Q: The target is a DUF2969 domain-containing protein from Lactobacillaceae: MLKITYLDGGIEKTKEYKNGDQFVAIQQLEVPDFEDYVKIVRVTEDNQELSLKDSTMYGLYNYLINK

The starting nanobody, numbered sequentially along its chain, is: EVQLVESGGGLVQPGGSLTLSCAASGSTFSIYLTAWYRQAPGKKRELVAGISRSGSTFYADSVKGRFTISRDNAKNSVYLQMNSLRAEDTAVYYCAVIDAGIYGKAHWGQGTLVTVSS

The predicted pose of the binder on its target:
Amino acid sequence: MLKITYLDGGIEKTKEYKNGDQFVAIQQLEVPDFEDYVKIVRVTEDNQELSLKDSTMYGLYNYLINK
Amino acid sequence: EVQLVESGGGLVQPGGSLTLSCAASGSTFSIYLTAWYRQAPGKKRELVAGISRSGSTFYADSVKGRFTISRDNAKNSVYLQMNSLRAEDTAVYYCAVIDAGIYGKAHWGQGTLVTVSS
């Protein structure tokens, strides 16, 4: 379970994926779930909080494909 | 660079089955995951299923329980078994690989047409 808490207009919202692989594959679509610049408040993978160097959707994408 | 060739598309009646194949060639060393997408006429491309380097799989809700993704590493191929096909499954199906390298680019095949028609 990948759970992302992100900012949408200054409001915290949550999105869940089965795993990071599903997120990565969706972000390759012409219209992905998130723009690259969207800010991440926190993200967990299987209830383990990830420590991102870049706390954006682009940063999460790159973290996942390089871990 | 990776090159992808999809095959297995065709015309099938509702309730029927097809198996799609995605054969990869070239540099496959850095593949993070392989996924199937589809694009129906007049619609945007959507994710169908994927399989990671570790063999972990995921599916869109619309195909879960009907489609199965699998991989044969000896043949550098990924398969999509499509069962219980419906008219709404009609689309061009694309195979894509996502590199585990710098910038994580997707490499797309040319697509294979699946038509489900009564």

A: All structures and binding outcomes here are computed predictions, with no experiment behind them.

Q: Is predicted binding lower or higher after L33V/S52F/I98V/G104L?

A: Lower, so the starting design remains the parent sequence. There, binder L33 rests against target D21 and V24, binder I98 against target V24 and Q28, and the backbone of binder G104 hydrogen-bonds to target Q28 and Y61. The mutant has no reliable pose, and no single edit can be blamed.

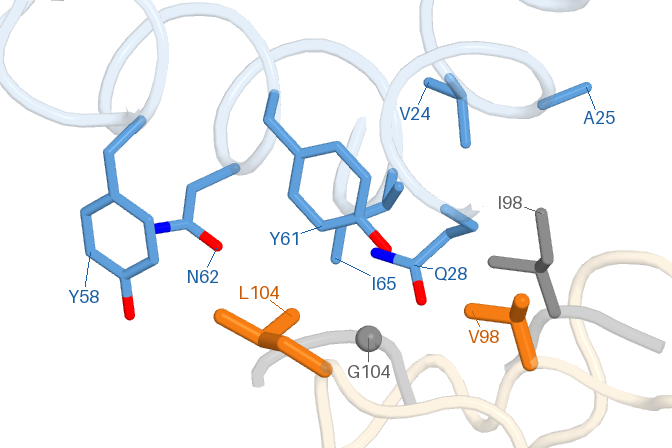
G104L and I98V near target V24, Q28 and Y61, with old side chains gray, new ones orange and target residues blue. Each close-up shows one of several predicted models, with close polar atoms joined by dashes; the text follows the consensus of the predictions, so the two can differ.

Q: What is Y32L/S52F/A100R/I102S expected to do to binding?

A: It impairs predicted binding and is dropped. Binder Y32, in CDR1, hydrogen-bonds to target D21 and lies against target V24, L64 and I65. Leucine cannot make that bond, and phenylalanine at binder position 52 might crowd the same aspartate, though the mutant's placement is too uncertain to tell.

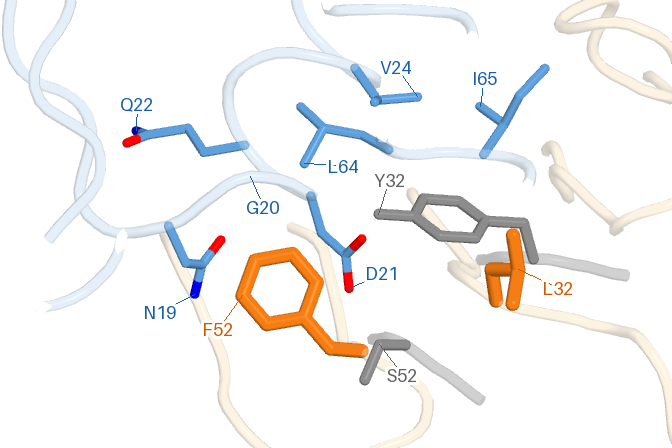
Y32L and S52F near target D21, V24, L64 and I65.

Q: Does L33D/S52G/D99N/A100V make a better binder?

A: No, it is predicted to make a worse one, with no dependable pose. L33D puts a negative charge where leucine touches target D21 and V24. Repulsion and lost hydrophobic contact are plausible causes, but the other edits may contribute.

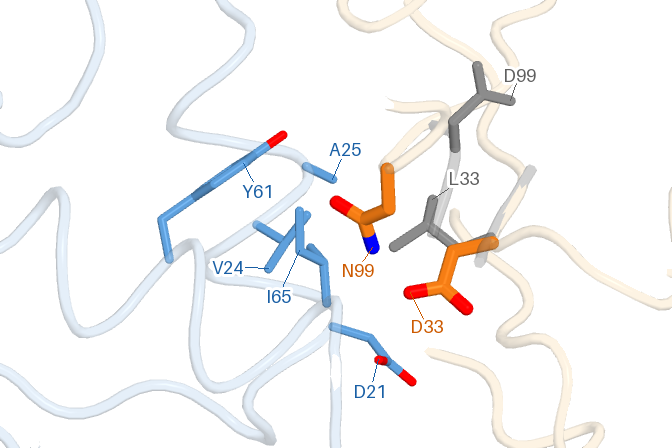
L33D and D99N, overlaid on the parent's pose, near target D21, V24 and I65.

Q: True or false: I98V/D99P/I102D would outperform the parent sequence.

A: True, it is predicted to bind better, and it becomes the parent sequence. In CDR3, V98 keeps contact with target Q28 but leaves target V24, while P99 and D102 only graze target I65 and N66, respectively. The gains lie elsewhere: binder L33 reaches target A25, and the backbones of binder G101 and A106 hydrogen-bond to target I65 and Q28. Together the edits may reshape the loop.

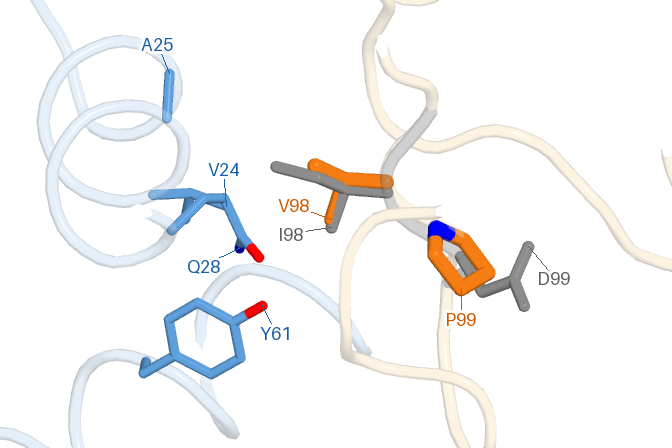
I98V and D99P near target V24, A25, Q28 and Y61.

Q: Is the Y103R mutant worse at binding than this parent sequence?

A: No, it is predicted to be about equivalent, and the edit is not kept. Neither tyrosine nor arginine holds a steady contact with the target in this version of CDR3, which may explain the tie.

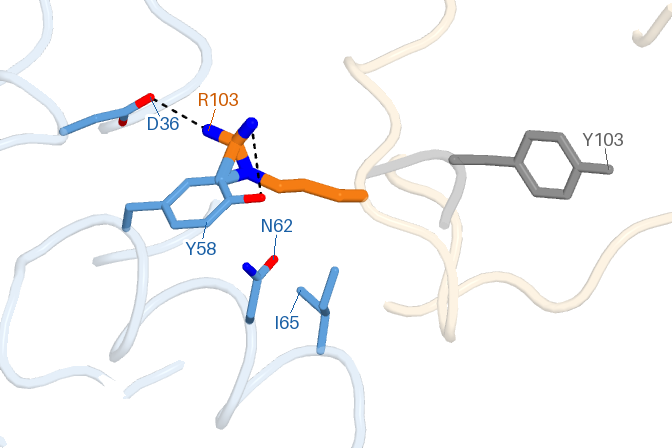
Y103R, with the parent overlaid on the mutant's pose, near target D36, Y58 and N62.

Q: Is modelled binding lower or higher after S52T/F58I/G104A/A106Q?

A: Much lower, and the mutant cannot be placed with confidence. Every edited residue has a role in the parent sequence. Binder S52 hydrogen-bonds to target D21, binder F58 covers target D21, Q22 and A25, and the backbones of binder G104 and A106 bond to target Y61 and Q28. Losing the ring or enlarging the small residues could spoil that fit.

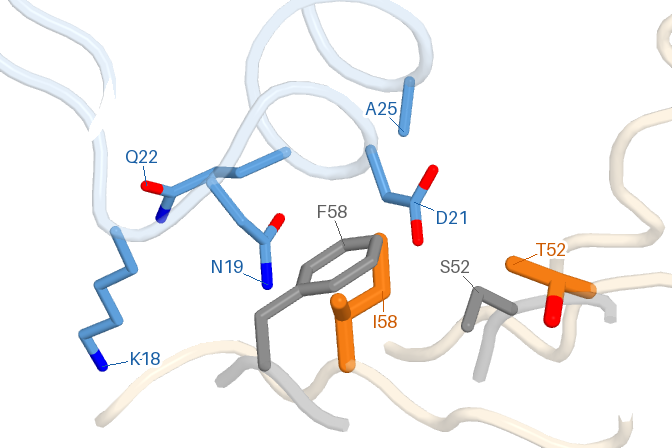
F58I and S52T near target D21, Q22 and A25.

Q: Explain what F58Y/G101M/K105I/A106L does to binding.

A: It severely impairs predicted binding and leaves no trustworthy pose. Binder G101 and A106 bond to target I65 and Q28 through their backbones, and longer side chains might hinder that approach. Their effects cannot be separated from those of F58Y and K105I.

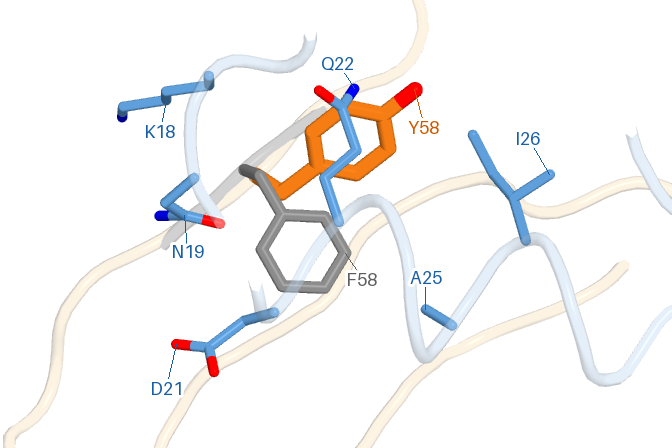
F58Y, overlaid on the parent's pose, near target K18, D21, Q22 and A25.

Q: Does F58Y alone make a better binder?

A: No, a worse one by prediction, so F58 stays. The tyrosine hydrogen-bonds to target Q22 and touches target K18, but gives up packing with target D21 and A25. Binder L47 also loses target I26. The hydroxyl seems to shift the ring, costing more than its bond repays.

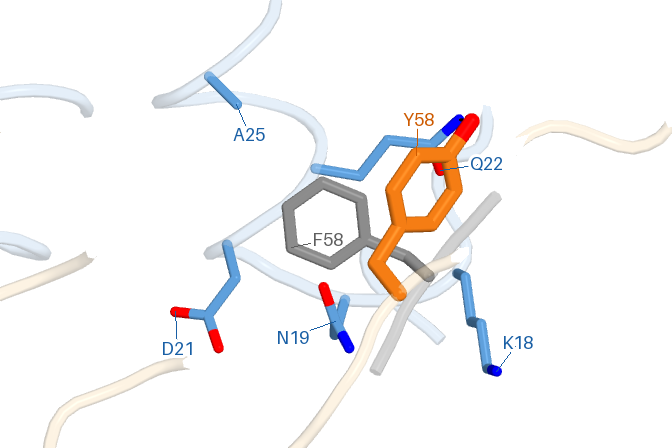
F58Y near target K18, D21, Q22 and A25.

Q: True or false: G101V would outperform the parent sequence.

A: True, predicted binding improves, and V101 is carried forward. The backbone bond to target I65 disappears, and valine only brushes target N62, I65 and N66, but binder V98 gains contact with target V24. The local contacts do not explain the improvement; replacing flexible glycine may steady the loop.

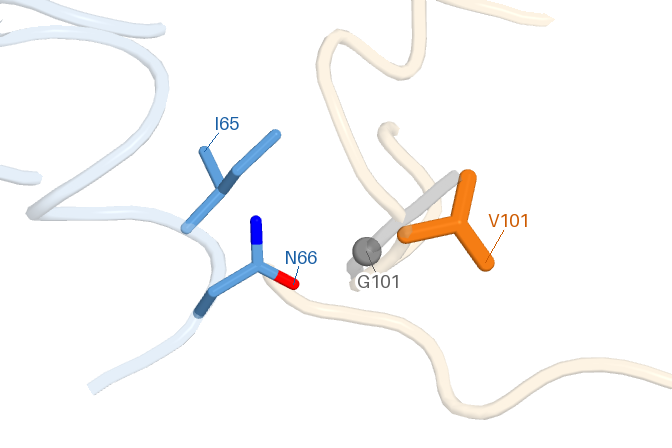
G101V near target I65 and N66.

Q: Is Y32L/S52F/V101G/Y103V worse at binding than the parent sequence?

A: Yes, it is predicted to be far worse, with no reliable pose. It removes the hydroxyls that binder Y32 and S52 offer target D21 and undoes the helpful G101V. It also shrinks binder Y103, which by now lies against target Y58 and N62. Any of these could matter.

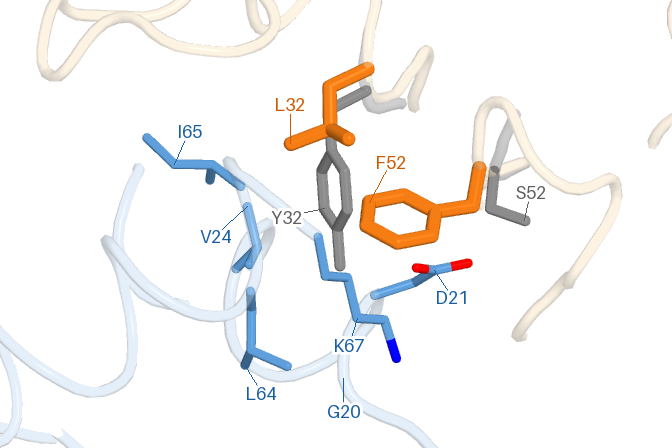
Y32L and S52F near target D21, V24, L64 and I65.

Q: Is predicted binding lower or higher after L33Y?

A: Much lower. Binder L33 nestles against D21, V24 and A25 on a target helix, and this edit alone leaves no convincing pose. The site probably lacks room for a large ring with a polar tip.

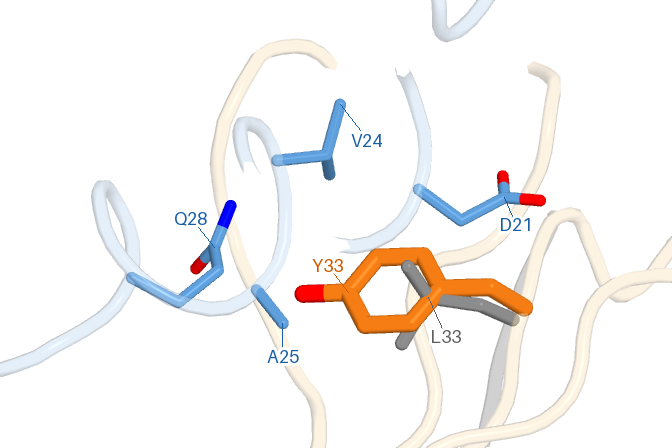
L33Y near target D21, V24, A25 and Q28.

Q: What does F29S/A100R/Y103R/K105P do to binding?

A: It enhances predicted binding, and all four edits join the parent sequence. Binder R103 forms a salt bridge with target D36, hydrogen-bonds to the backbone of target Q27 and lies along target Y58 and Y61. Binder R100 bonds to the backbone of target I65. Binder S29 has no steady contact, and P105 only skims target Q28. Elsewhere some packing is lost, but binder Y32, S56 and T57 gain hydrogen bonds to target L64, D21 and N19, respectively.

Since Y103R alone is neutral in the earlier parent, the arginine's fit probably depends on the surrounding loop.

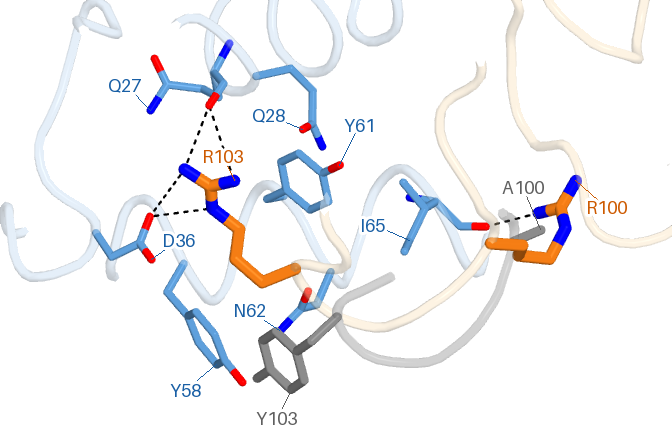
Y103R and A100R near target Q27, D36, Y58, Y61 and I65.

Q: Does S52D/D102R/A106P make a better binder?

A: No, it is predicted to make a far worse one. S52D replaces a hydrogen bond to target D21 with a like charge beside it. D102R gives up contacts with target N62 and N66. A106P loses the backbone bond to target Q28, consistent with proline having no amide hydrogen. Each could share the blame.

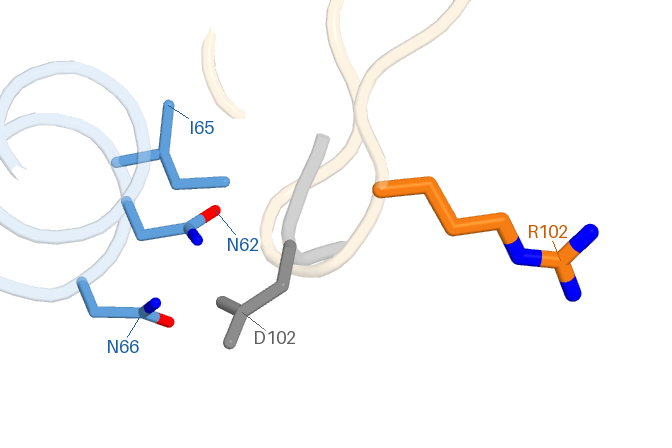
D102R near target N62, I65 and N66.

Q: True or false: V98I/R100G/R103Y would outperform the parent sequence.

A: False, it is expected to underperform badly. Binder Y103 still touches target Y58 and Y61 and hydrogen-bonds to target D36, but the salt bridge and the bond to target Q27 are gone. Binder G100 loses the bond to target I65. Extra packing by binder I98 on target V24 and A25 apparently cannot compensate.

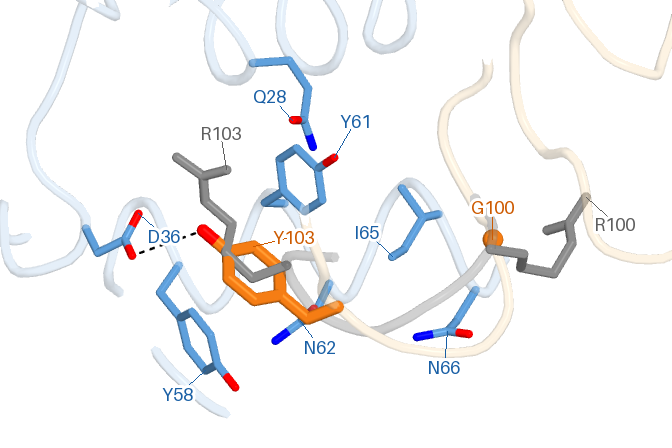
R103Y and R100G near target D36, Y58, Y61 and I65.

Q: Is Y32W/V98L/R103N worse at binding than the parent sequence?

A: Yes, far worse by prediction, and its placement is uncertain. Tryptophan lacks the hydroxyl that binder Y32 offers target D21, and short, neutral asparagine cannot form a salt bridge with target D36. V98L may also disturb the fit at target Q28.

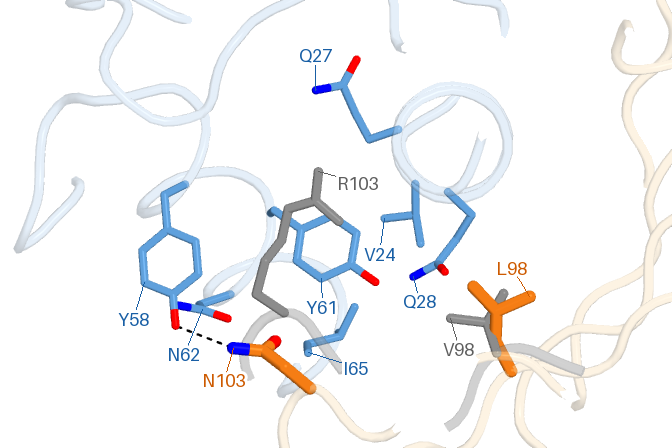
R103N and V98L near target Q27, Q28, Y58 and Y61.

Q: Is computed binding lower or higher after S52N/D102Q/R103I/P105Y?

A: Much lower. Binder N52 keeps a hydrogen bond to target D21, but binder Q102 loses the one to target N66, and binder Y105 makes only glancing contact. Binder I103 holds none of the arginine's contacts, a likely cause that this mutant does not isolate.

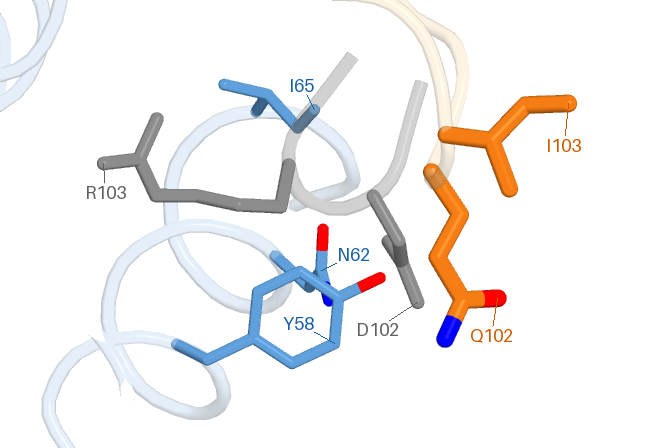
R103I and D102Q, with the parent overlaid on the mutant's pose, near target Y58, N62 and I65.

Q: Which design comes out best overall?

A: The one carrying F29S/I98V/D99P/A100R/G101V/I102D/Y103R/K105P. It has a confidently modelled interface and is predicted to bind far better than the start: EVQLVESGGGLVQPGGSLTLSCAASGSTSSIYLTAWYRQAPGKKRELVAGISRSGSTFYADSVKGRFTISRDNAKNSVYLQMNSLRAEDTAVYYCAVVPRVDRGPAHWGQGTLVTVSS

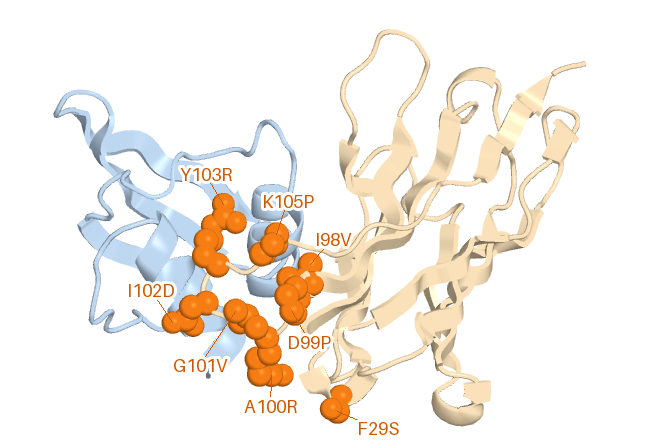
The final complex, with the target pale blue, the binder pale orange and side chains that differ from the start as orange spheres.

Q: What does this target want from a binder?

A: Around target D21, the predictions favor neutral hydrogen-bond donors, supplied by binder Y32, S52 and S56. Along the same helix they favor closely fitting hydrophobic side chains, binder L33 and F58. Binder framework residues Y37, R45 and L47 cover target A25, I26 and L29, though no mutant tests them.

In CDR3, they favor valine over glycine at 101 and a loop that brings a long, positive R103 to target D36, Y58 and Y61. Binder R100 and D102 bond to target I65 and N66, while the small binder residues V98, G104 and A106 meet target Q28.

The clearest thing to avoid is tyrosine at binder position 33 or 58. On the less direct evidence of combined edits, the predictions also disfavor acidic residues beside target D21, replacing binder Y32 or R103, and bulky residues or proline at binder position 106.